A binder at this site must pair up with a largely polar surface, where acids, amides, lysines and histidines surround a small hydrophobic patch of isoleucine and phenylalanine. Covering polar groups strips them of water, so they need new partners. The target is a YhcH/YjgK/YiaL family protein from Bacillales.

Target sequence: MIISDVKHFEQERHLWPAAVARGIDYILNRNLGDAELGRYDLEGDNGHLMYANVQESVTRPREEQIPESHRVYTDIQFLVSGEERLCFYRLNDQSIIVDNKFESHDIAFYESDPDQLETDILLKPGMFAVCFPSDIHRPNCLITESTTNKKIVIKIHKDLLHL

Starting 68-residue minibinder: QISLDSPEFQRLVREHPELFVKDGRPMTEAELRRFVMSFNAIQRYRGLAPPSDQAELRAQVREILRDQ

Structure prediction before any mutation:
């Protein structure tokens, strides 16, 4: 898990994987914050190495979100507008997959365990989180009330990160 | 995103109950609620456009349920 923001991006970019830094560069240089909702191919044939989803969603209570992970792609979750609680924990031997869709959708869902300690990230506009395959996470949680969020999700293929 | 109580989803469950079967029986409300949550998560993760009509909703639901 990496948590950062655009205010400090230029100072800190050399500390991150090159593909993560390029993902943020695409958001800023192509002005994706103002782009229409949809998919934007960035690197590789039909964007298979890197692409962006510009999307909107309504945040919901944490208990309405299932813990999830991905195998092929690492996400940059960049908040354009609204606010979001992103809950996560690190993959461990106690993680139980209850629905495995890695082959078809690059996603698996995990058992909600009330005894599993999670870390909460409070995302504000201009902040982003990098979710690696080893980050089991609950996106789209409300902080205090439901908001309609605009979000850019950069998908980075594991080959660009040597994973 | 859809909800368990949305008219579009309730119509789908009513008209196509054969899609919402687990272990030879109809899905419970809790199982349907979990399915709705996973459907919305896949929509967001994949960046899929919301279904524009019942046929598209049914097709997307069938695809996600087939992957078992």

All structures and binding outcomes here are computed, and none has been tested by experiment.

Initially, binder helix 2 lies across target Ile66, Ile107 and Phe109, while helix 3 and the tail reach target Lys101 and Ser104. Each variant is built from and compared with the template, the best design so far.

## Variant 1

Together, p.Val21Thr and p.Tyr45Ser are predicted to improve binding greatly, giving a new template. In helix 2, Ser45 gives up tyrosine's packing against target His70, Asp106 and Ile107 but hydrogen-bonds to target Lys155. Binder Arg44 gains a backbone hydrogen bond to target Gln55. Loop position 21 makes no lasting contact, yet neither replacement can be credited alone.

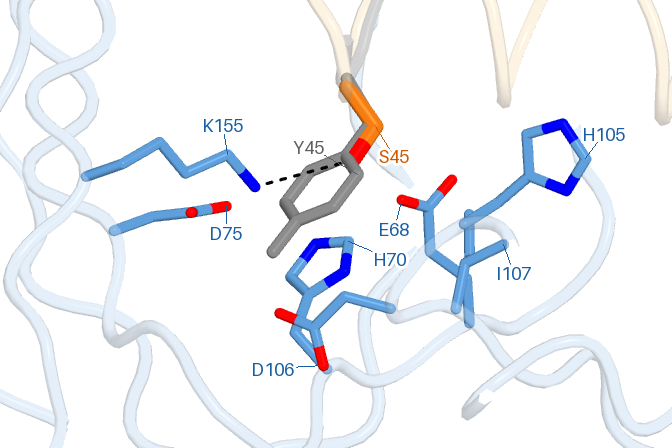
The p.Tyr45Ser site, with the old side chain gray, the new one orange, and target residues including His70, Asp106 and Lys155 blue. These views use one predicted model apiece and draw its polar contacts as dashes; the text follows the consensus of the predictions, so the two can differ.

## Variant 2

With p.Asp67Glu and p.Gln68His, predicted binding is essentially unchanged, and the template stays. Tail position 67 trades hydrogen bonds to target Ser104 and His105 for a salt bridge to target Lys101, perhaps offset by repulsion from target Asp99. Position 68 loses only a glancing contact.

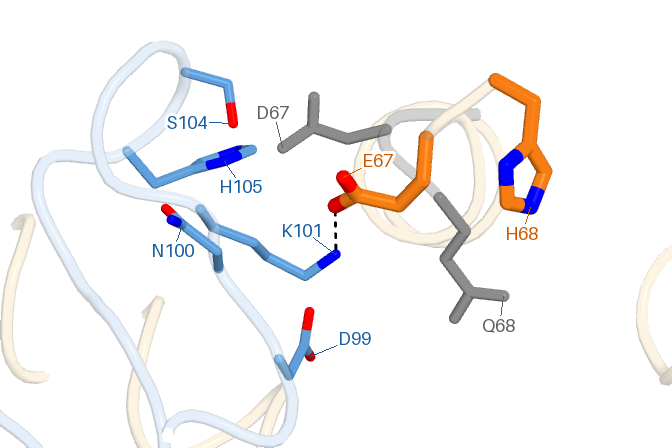
Replacements p.Asp67Glu and p.Gln68His near target Asp99, Lys101 and Ser104.

## Variant 3

The pair p.Gln1Leu and p.Ile64Thr is predicted to impair binding severely. Leucine cannot reproduce the N-terminal glutamine's hydrogen bond to the backbone of target Val58, a plausible cost. In helix 3, Thr64 gains a backbone hydrogen bond to target Lys101, without rescuing the variant.

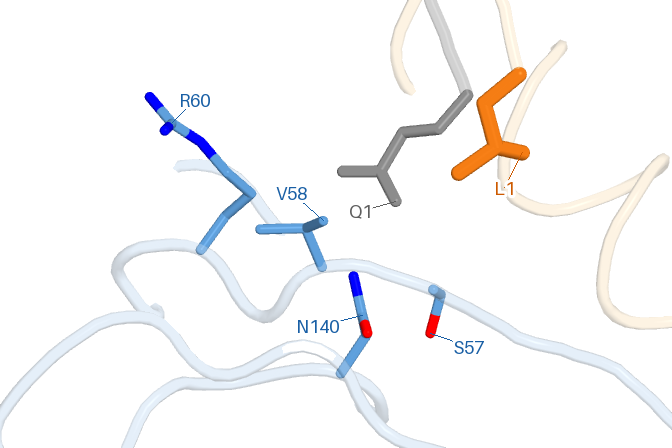
Replacement p.Gln1Leu beside target Ser57 and Val58.

## Variant 4

After p.Met37Asn and p.Glu63Gln, the modelled interface deteriorates sharply. Binder Met37 rests against target Glu64 and Ile66; asparagine keeps the latter contact and bonds to the Glu64 backbone, but probably buries less nonpolar surface. Binder position 63 stops brushing target His105, and hydrogen bonds to target Gln55 and Ser104 disappear elsewhere.

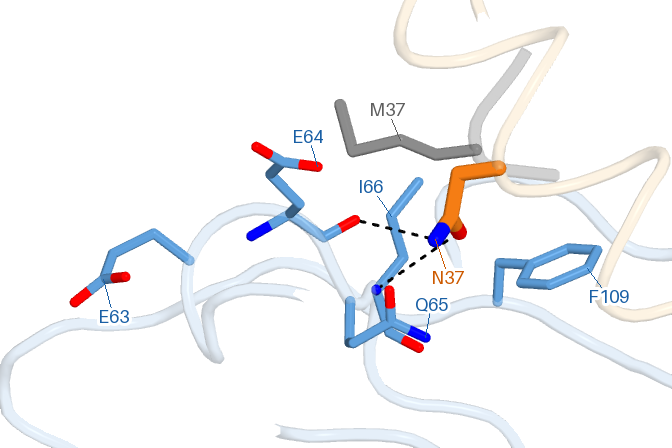
Replacement p.Met37Asn beside target Glu64 and Ile66.

## Variant 5

Combining p.Ala41Gly, p.Arg46Leu and p.Asp67Ala is predicted to impair binding greatly. The binder cannot be placed reliably, so only the old contacts offer clues. Glycine removes the methyl lying against target Phe109 and may loosen helix 2, while the other replacements remove side chains that hydrogen-bond to target His105.

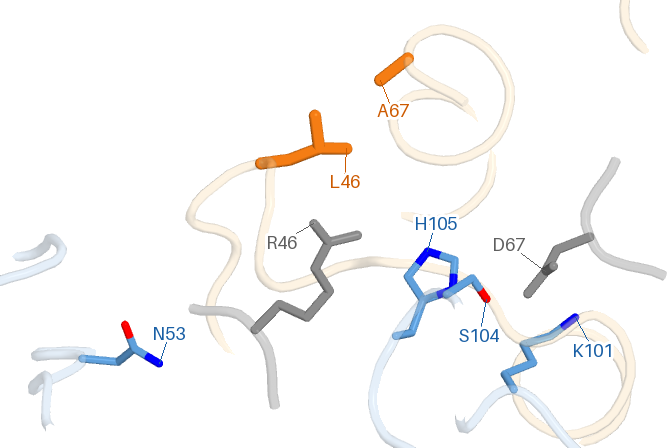
Replacements p.Asp67Ala and p.Arg46Leu, overlaid on the template's pose near target Ser104 and His105.

## Variant 6

With p.Ala41Met, p.Gly47Gln and p.Asp67Phe, the modelled interface deteriorates drastically, leaving no dependable binding geometry. Larger side chains may crowd the spots where binder Ala41 meets target Phe109 and binder Gly47 skims target Asn53 and Gln55. Phenylalanine also lacks aspartate's hydrogen-bonding group.

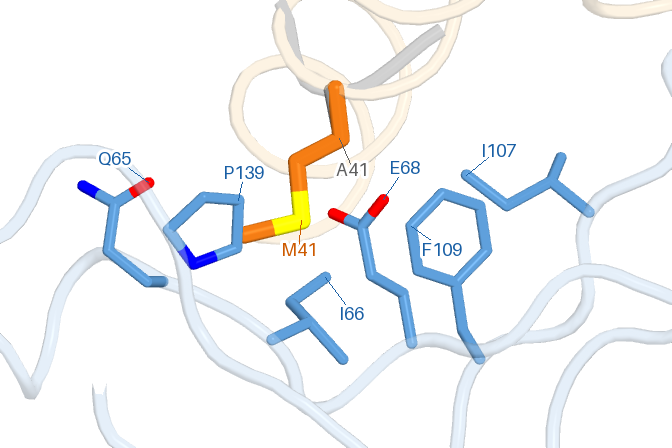
Replacement p.Ala41Met, superimposed on the template's pose near target Ile66, Ile107 and Phe109.

## Variant 7

Introducing p.Ser38Asn and p.Asp67Phe is predicted to impair binding severely, and the binder's placement becomes uncertain. Asparagine may fit poorly where Ser38 sits against target Phe109, or the tail may miss its hydrogen bonds to target Ser104 and His105.

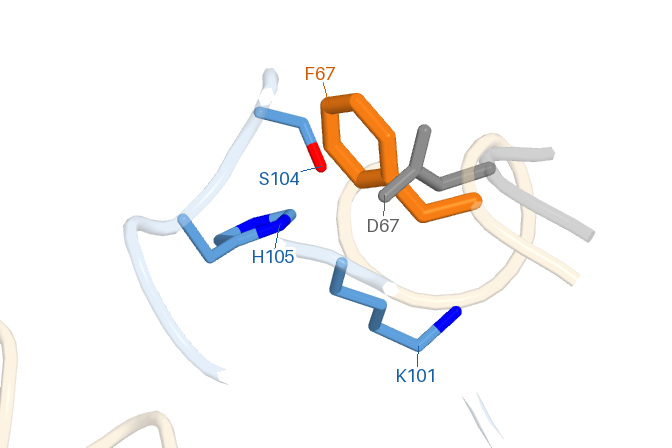
Replacement p.Asp67Phe, laid over the template's pose beside target Lys101, Ser104 and His105.

## Variant 8

Under p.Gln1Ile and p.Ile42Asn, the modelled interface deteriorates greatly, and no trustworthy arrangement emerges. In the template, Ile42 nestles among target Lys101, His105 and Phe109, where a polar amide is probably a poor substitute. The glutamine that bonds to target Val58 is also gone.

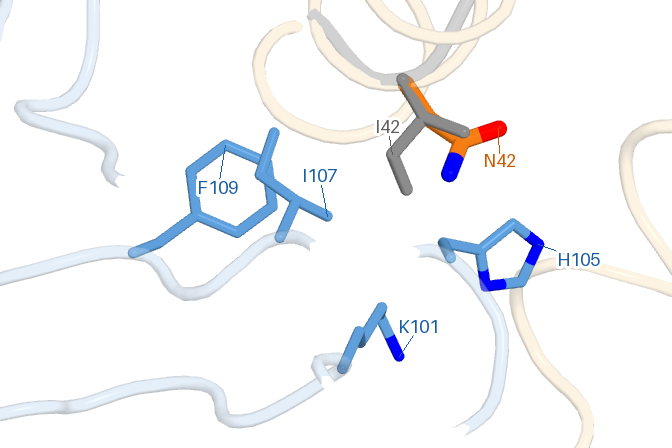
Replacement p.Ile42Asn, overlaid on the template's pose among target Lys101, His105, Ile107 and Phe109.

## Variant 9

The helix 2 replacements p.Arg34Gln and p.Arg46Phe are predicted to impair binding. Gln34 preserves packing with target Ile66. Phe46 still lies against target His105 but cannot hydrogen-bond to it, suggesting that packing alone is less useful here.

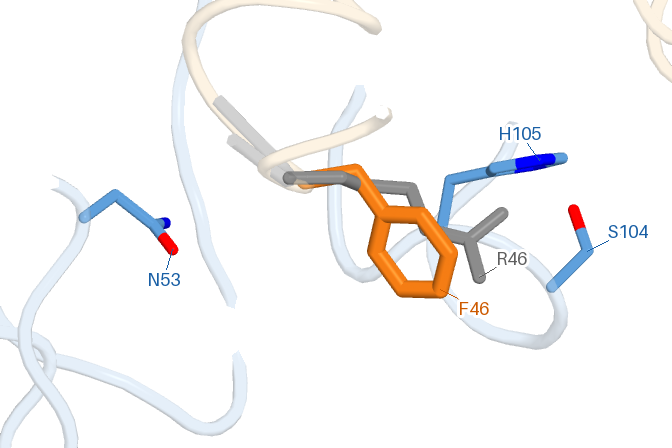
Replacement p.Arg46Phe near target Asn53 and His105.

## Variant 10

With p.Gln1Met and p.Glu18Arg, the modelled interface deteriorates sharply. Met1 leans on target Arg60 and gives up the hydrogen bond to target Val58. That loss may matter, although an indirect effect of reversing the charge at loop position 18, which has no stable target contact, remains possible.

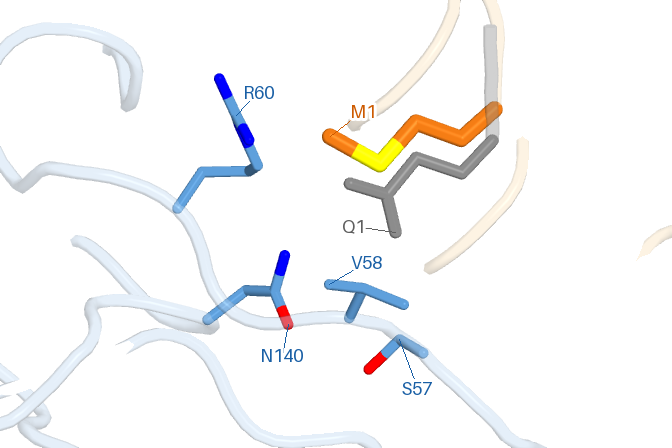
Replacement p.Gln1Met beside target Val58 and Arg60.

## Variant 11

Pairing p.Arg44Asn with p.Arg46Trp is predicted to impair binding. Binder Arg44 hydrogen-bonds to target Gln55 and Gln65 and lies along target Asn140, whereas the shorter asparagine only packs against Gln55. Trp46 stays against target His105 and bonds to its backbone, so the clearer contact loss is at position 44.

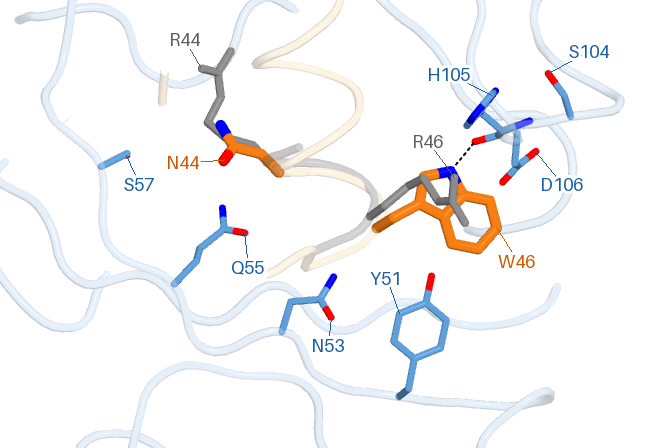
Replacements p.Arg46Trp and p.Arg44Asn near target Gln55 and His105.

## Variant 12

After p.Ala41Val and p.Arg44Gly, the modelled interface deteriorates greatly. Val41 still meets target Phe109, but Gly44 keeps none of arginine's contacts. The binder shifts, picking up target Val98 and Asp99 while losing hydrogen bonds to target Val58 and Lys155. Added bulk, the missing arginine or a less stable helix could each contribute.

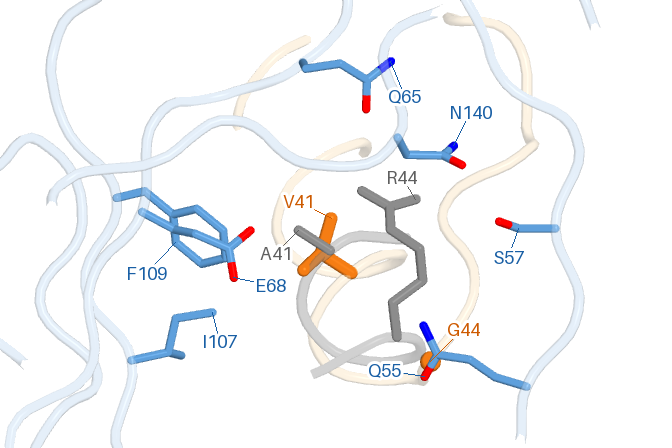
Replacements p.Ala41Val and p.Arg44Gly near target Gln65, Phe109 and Asn140.

## Variant 13

The charge reversals p.Arg46Glu and p.Arg62Glu are predicted to improve binding, and both enter the template. Glu46 retains packing and hydrogen bonding with target His105, which now also bonds to binder Glu63 in place of binder Asp67. Carboxylates plausibly suit this histidine, though Glu62, without a lasting target contact, may act indirectly from helix 3.

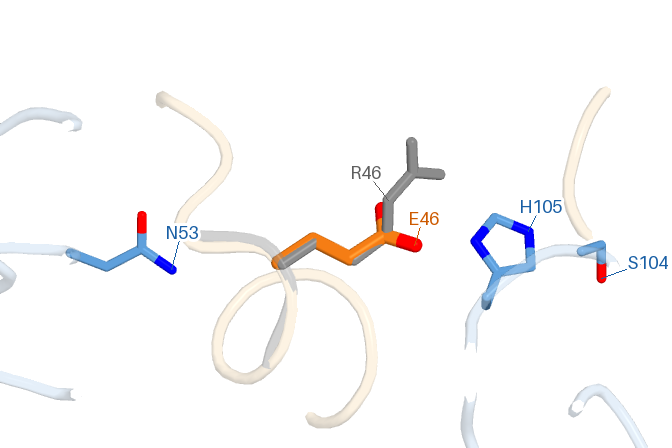
Replacement p.Arg46Glu beside target Ser104 and His105.

## Variant 14

With p.Glu46Leu and p.Glu63Leu, the modelled interface deteriorates. Both leucines pack against target His105, and Leu63 bonds to it through its backbone. Both carboxylates are lost, however, again suggesting that this histidine prefers polar side-chain partners.

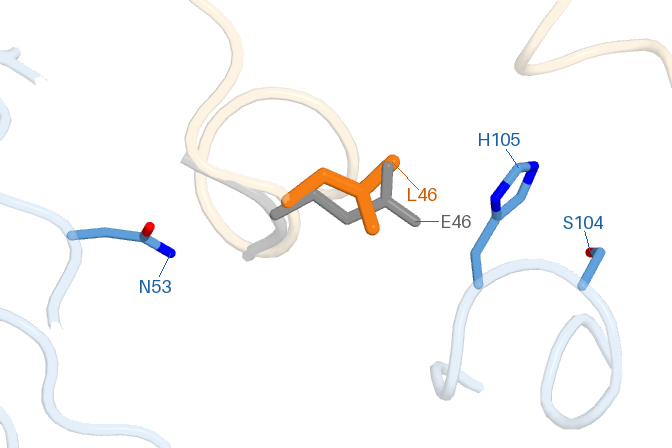
Replacement p.Glu46Leu near target Asn53 and His105.

## Variant 15

With p.Ser45Tyr, p.Arg58Ala and p.Gln60Arg, the modelled interface improves, and this becomes the template. Restored Tyr45 packs against target His70, Asp106 and Lys155, hydrogen-bonding to Asp106 and, through its backbone, to Lys155. Binder positions 58 and 60 in helix 3 make no persistent contact. Exchanging tyrosine and serine has now accompanied gains in both directions, so context or the companion replacements probably matter.

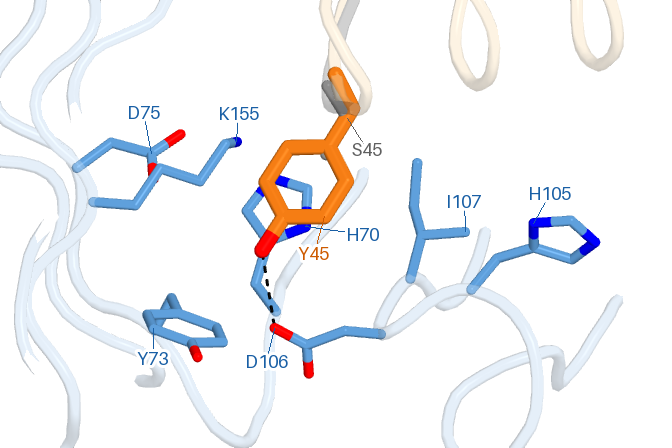
Replacement p.Ser45Tyr among target His70, Asp106 and Lys155.

## Variant 16

Together, p.Tyr45Glu and p.Glu46Thr are predicted to impair binding. Glu45 forms a salt bridge with target Lys155 but approaches target Glu68 and Asp75, whose repulsion may outweigh it. Thr46 only grazes target Asn53, and target His105 loses its hydrogen bonds to binder positions 46 and 63.

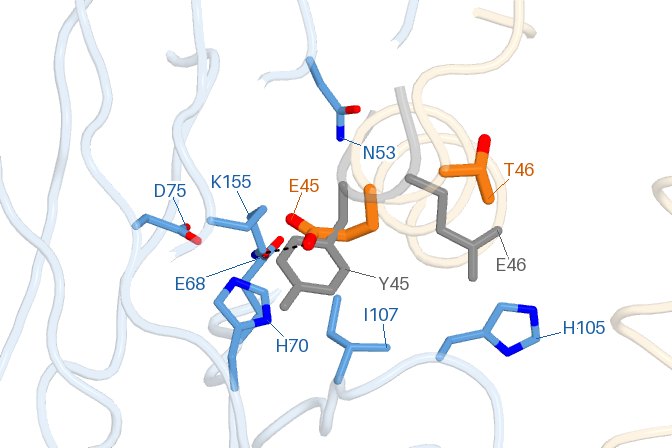
Replacements p.Tyr45Glu and p.Glu46Thr near target Glu68, Asp75, His105 and Lys155.

## Variant 17

After p.Glu46His and p.Asp67Gln, the modelled interface deteriorates severely, with no reliable placement of the binder. In the template, Glu46 bonds to target His105, and Asp67 to target Lys101 and Ser104. Removing both acids may undo this polar network.

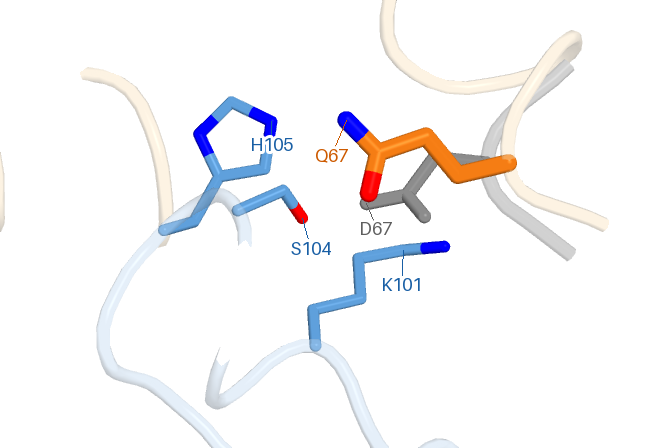
Replacement p.Asp67Gln, superimposed on the template's pose near target Lys101, Ser104 and His105.

## The resulting design

Variant 15 is the best overall, with a confidently modelled interface that is predicted to be far better than the starting one. It carries p.Val21Thr, p.Arg46Glu, p.Arg58Ala, p.Gln60Arg and p.Arg62Glu. Of these positions, only 46 steadily touches the target, so contacts do not fully explain the gain.

Final sequence: QISLDSPEFQRLVREHPELFTKDGRPMTEAELRRFVMSFNAIQRYEGLAPPSDQAELAARVEEILRDQ

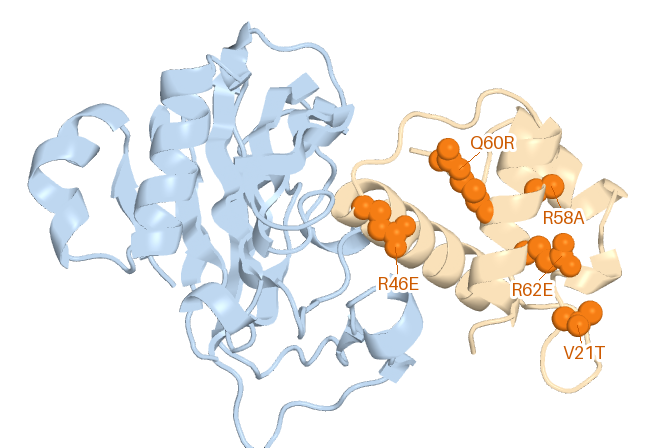
The final complex, with the target pale blue, the binder pale orange, and side chains that differ from the start as orange spheres.

Because replacements always come in groups, preferences at single positions are inferences. The predictions favor a helix 2 that covers the hydrophobic patch: binder Arg34 and Met37 on target Ile66, small Ser38 and Ala41 against target Phe109, and nonpolar Ile42 on target Ile107 and Phe109.

Around this core, they favor matched polar partners. Binder Arg44 reaches target Gln55, Gln65 and Asn140; binder Glu46 and Glu63 hydrogen-bond to target His105; and an acid at binder position 67 engages the target's Lys101 and Ser104 region. Binder position 45 accommodates tyrosine or serine beside target Lys155. Glutamine appears worth keeping at position 1, although its bond to target Val58 is not among the final design's listed contacts.

The predictions disfavor extra bulk at binder positions 38 and 41, polar amides at 37 and 42, a short side chain at 44, an acid at 45, and hydrophobic substitutes for the hydrogen-bonding side chains at 46, 63 and 67.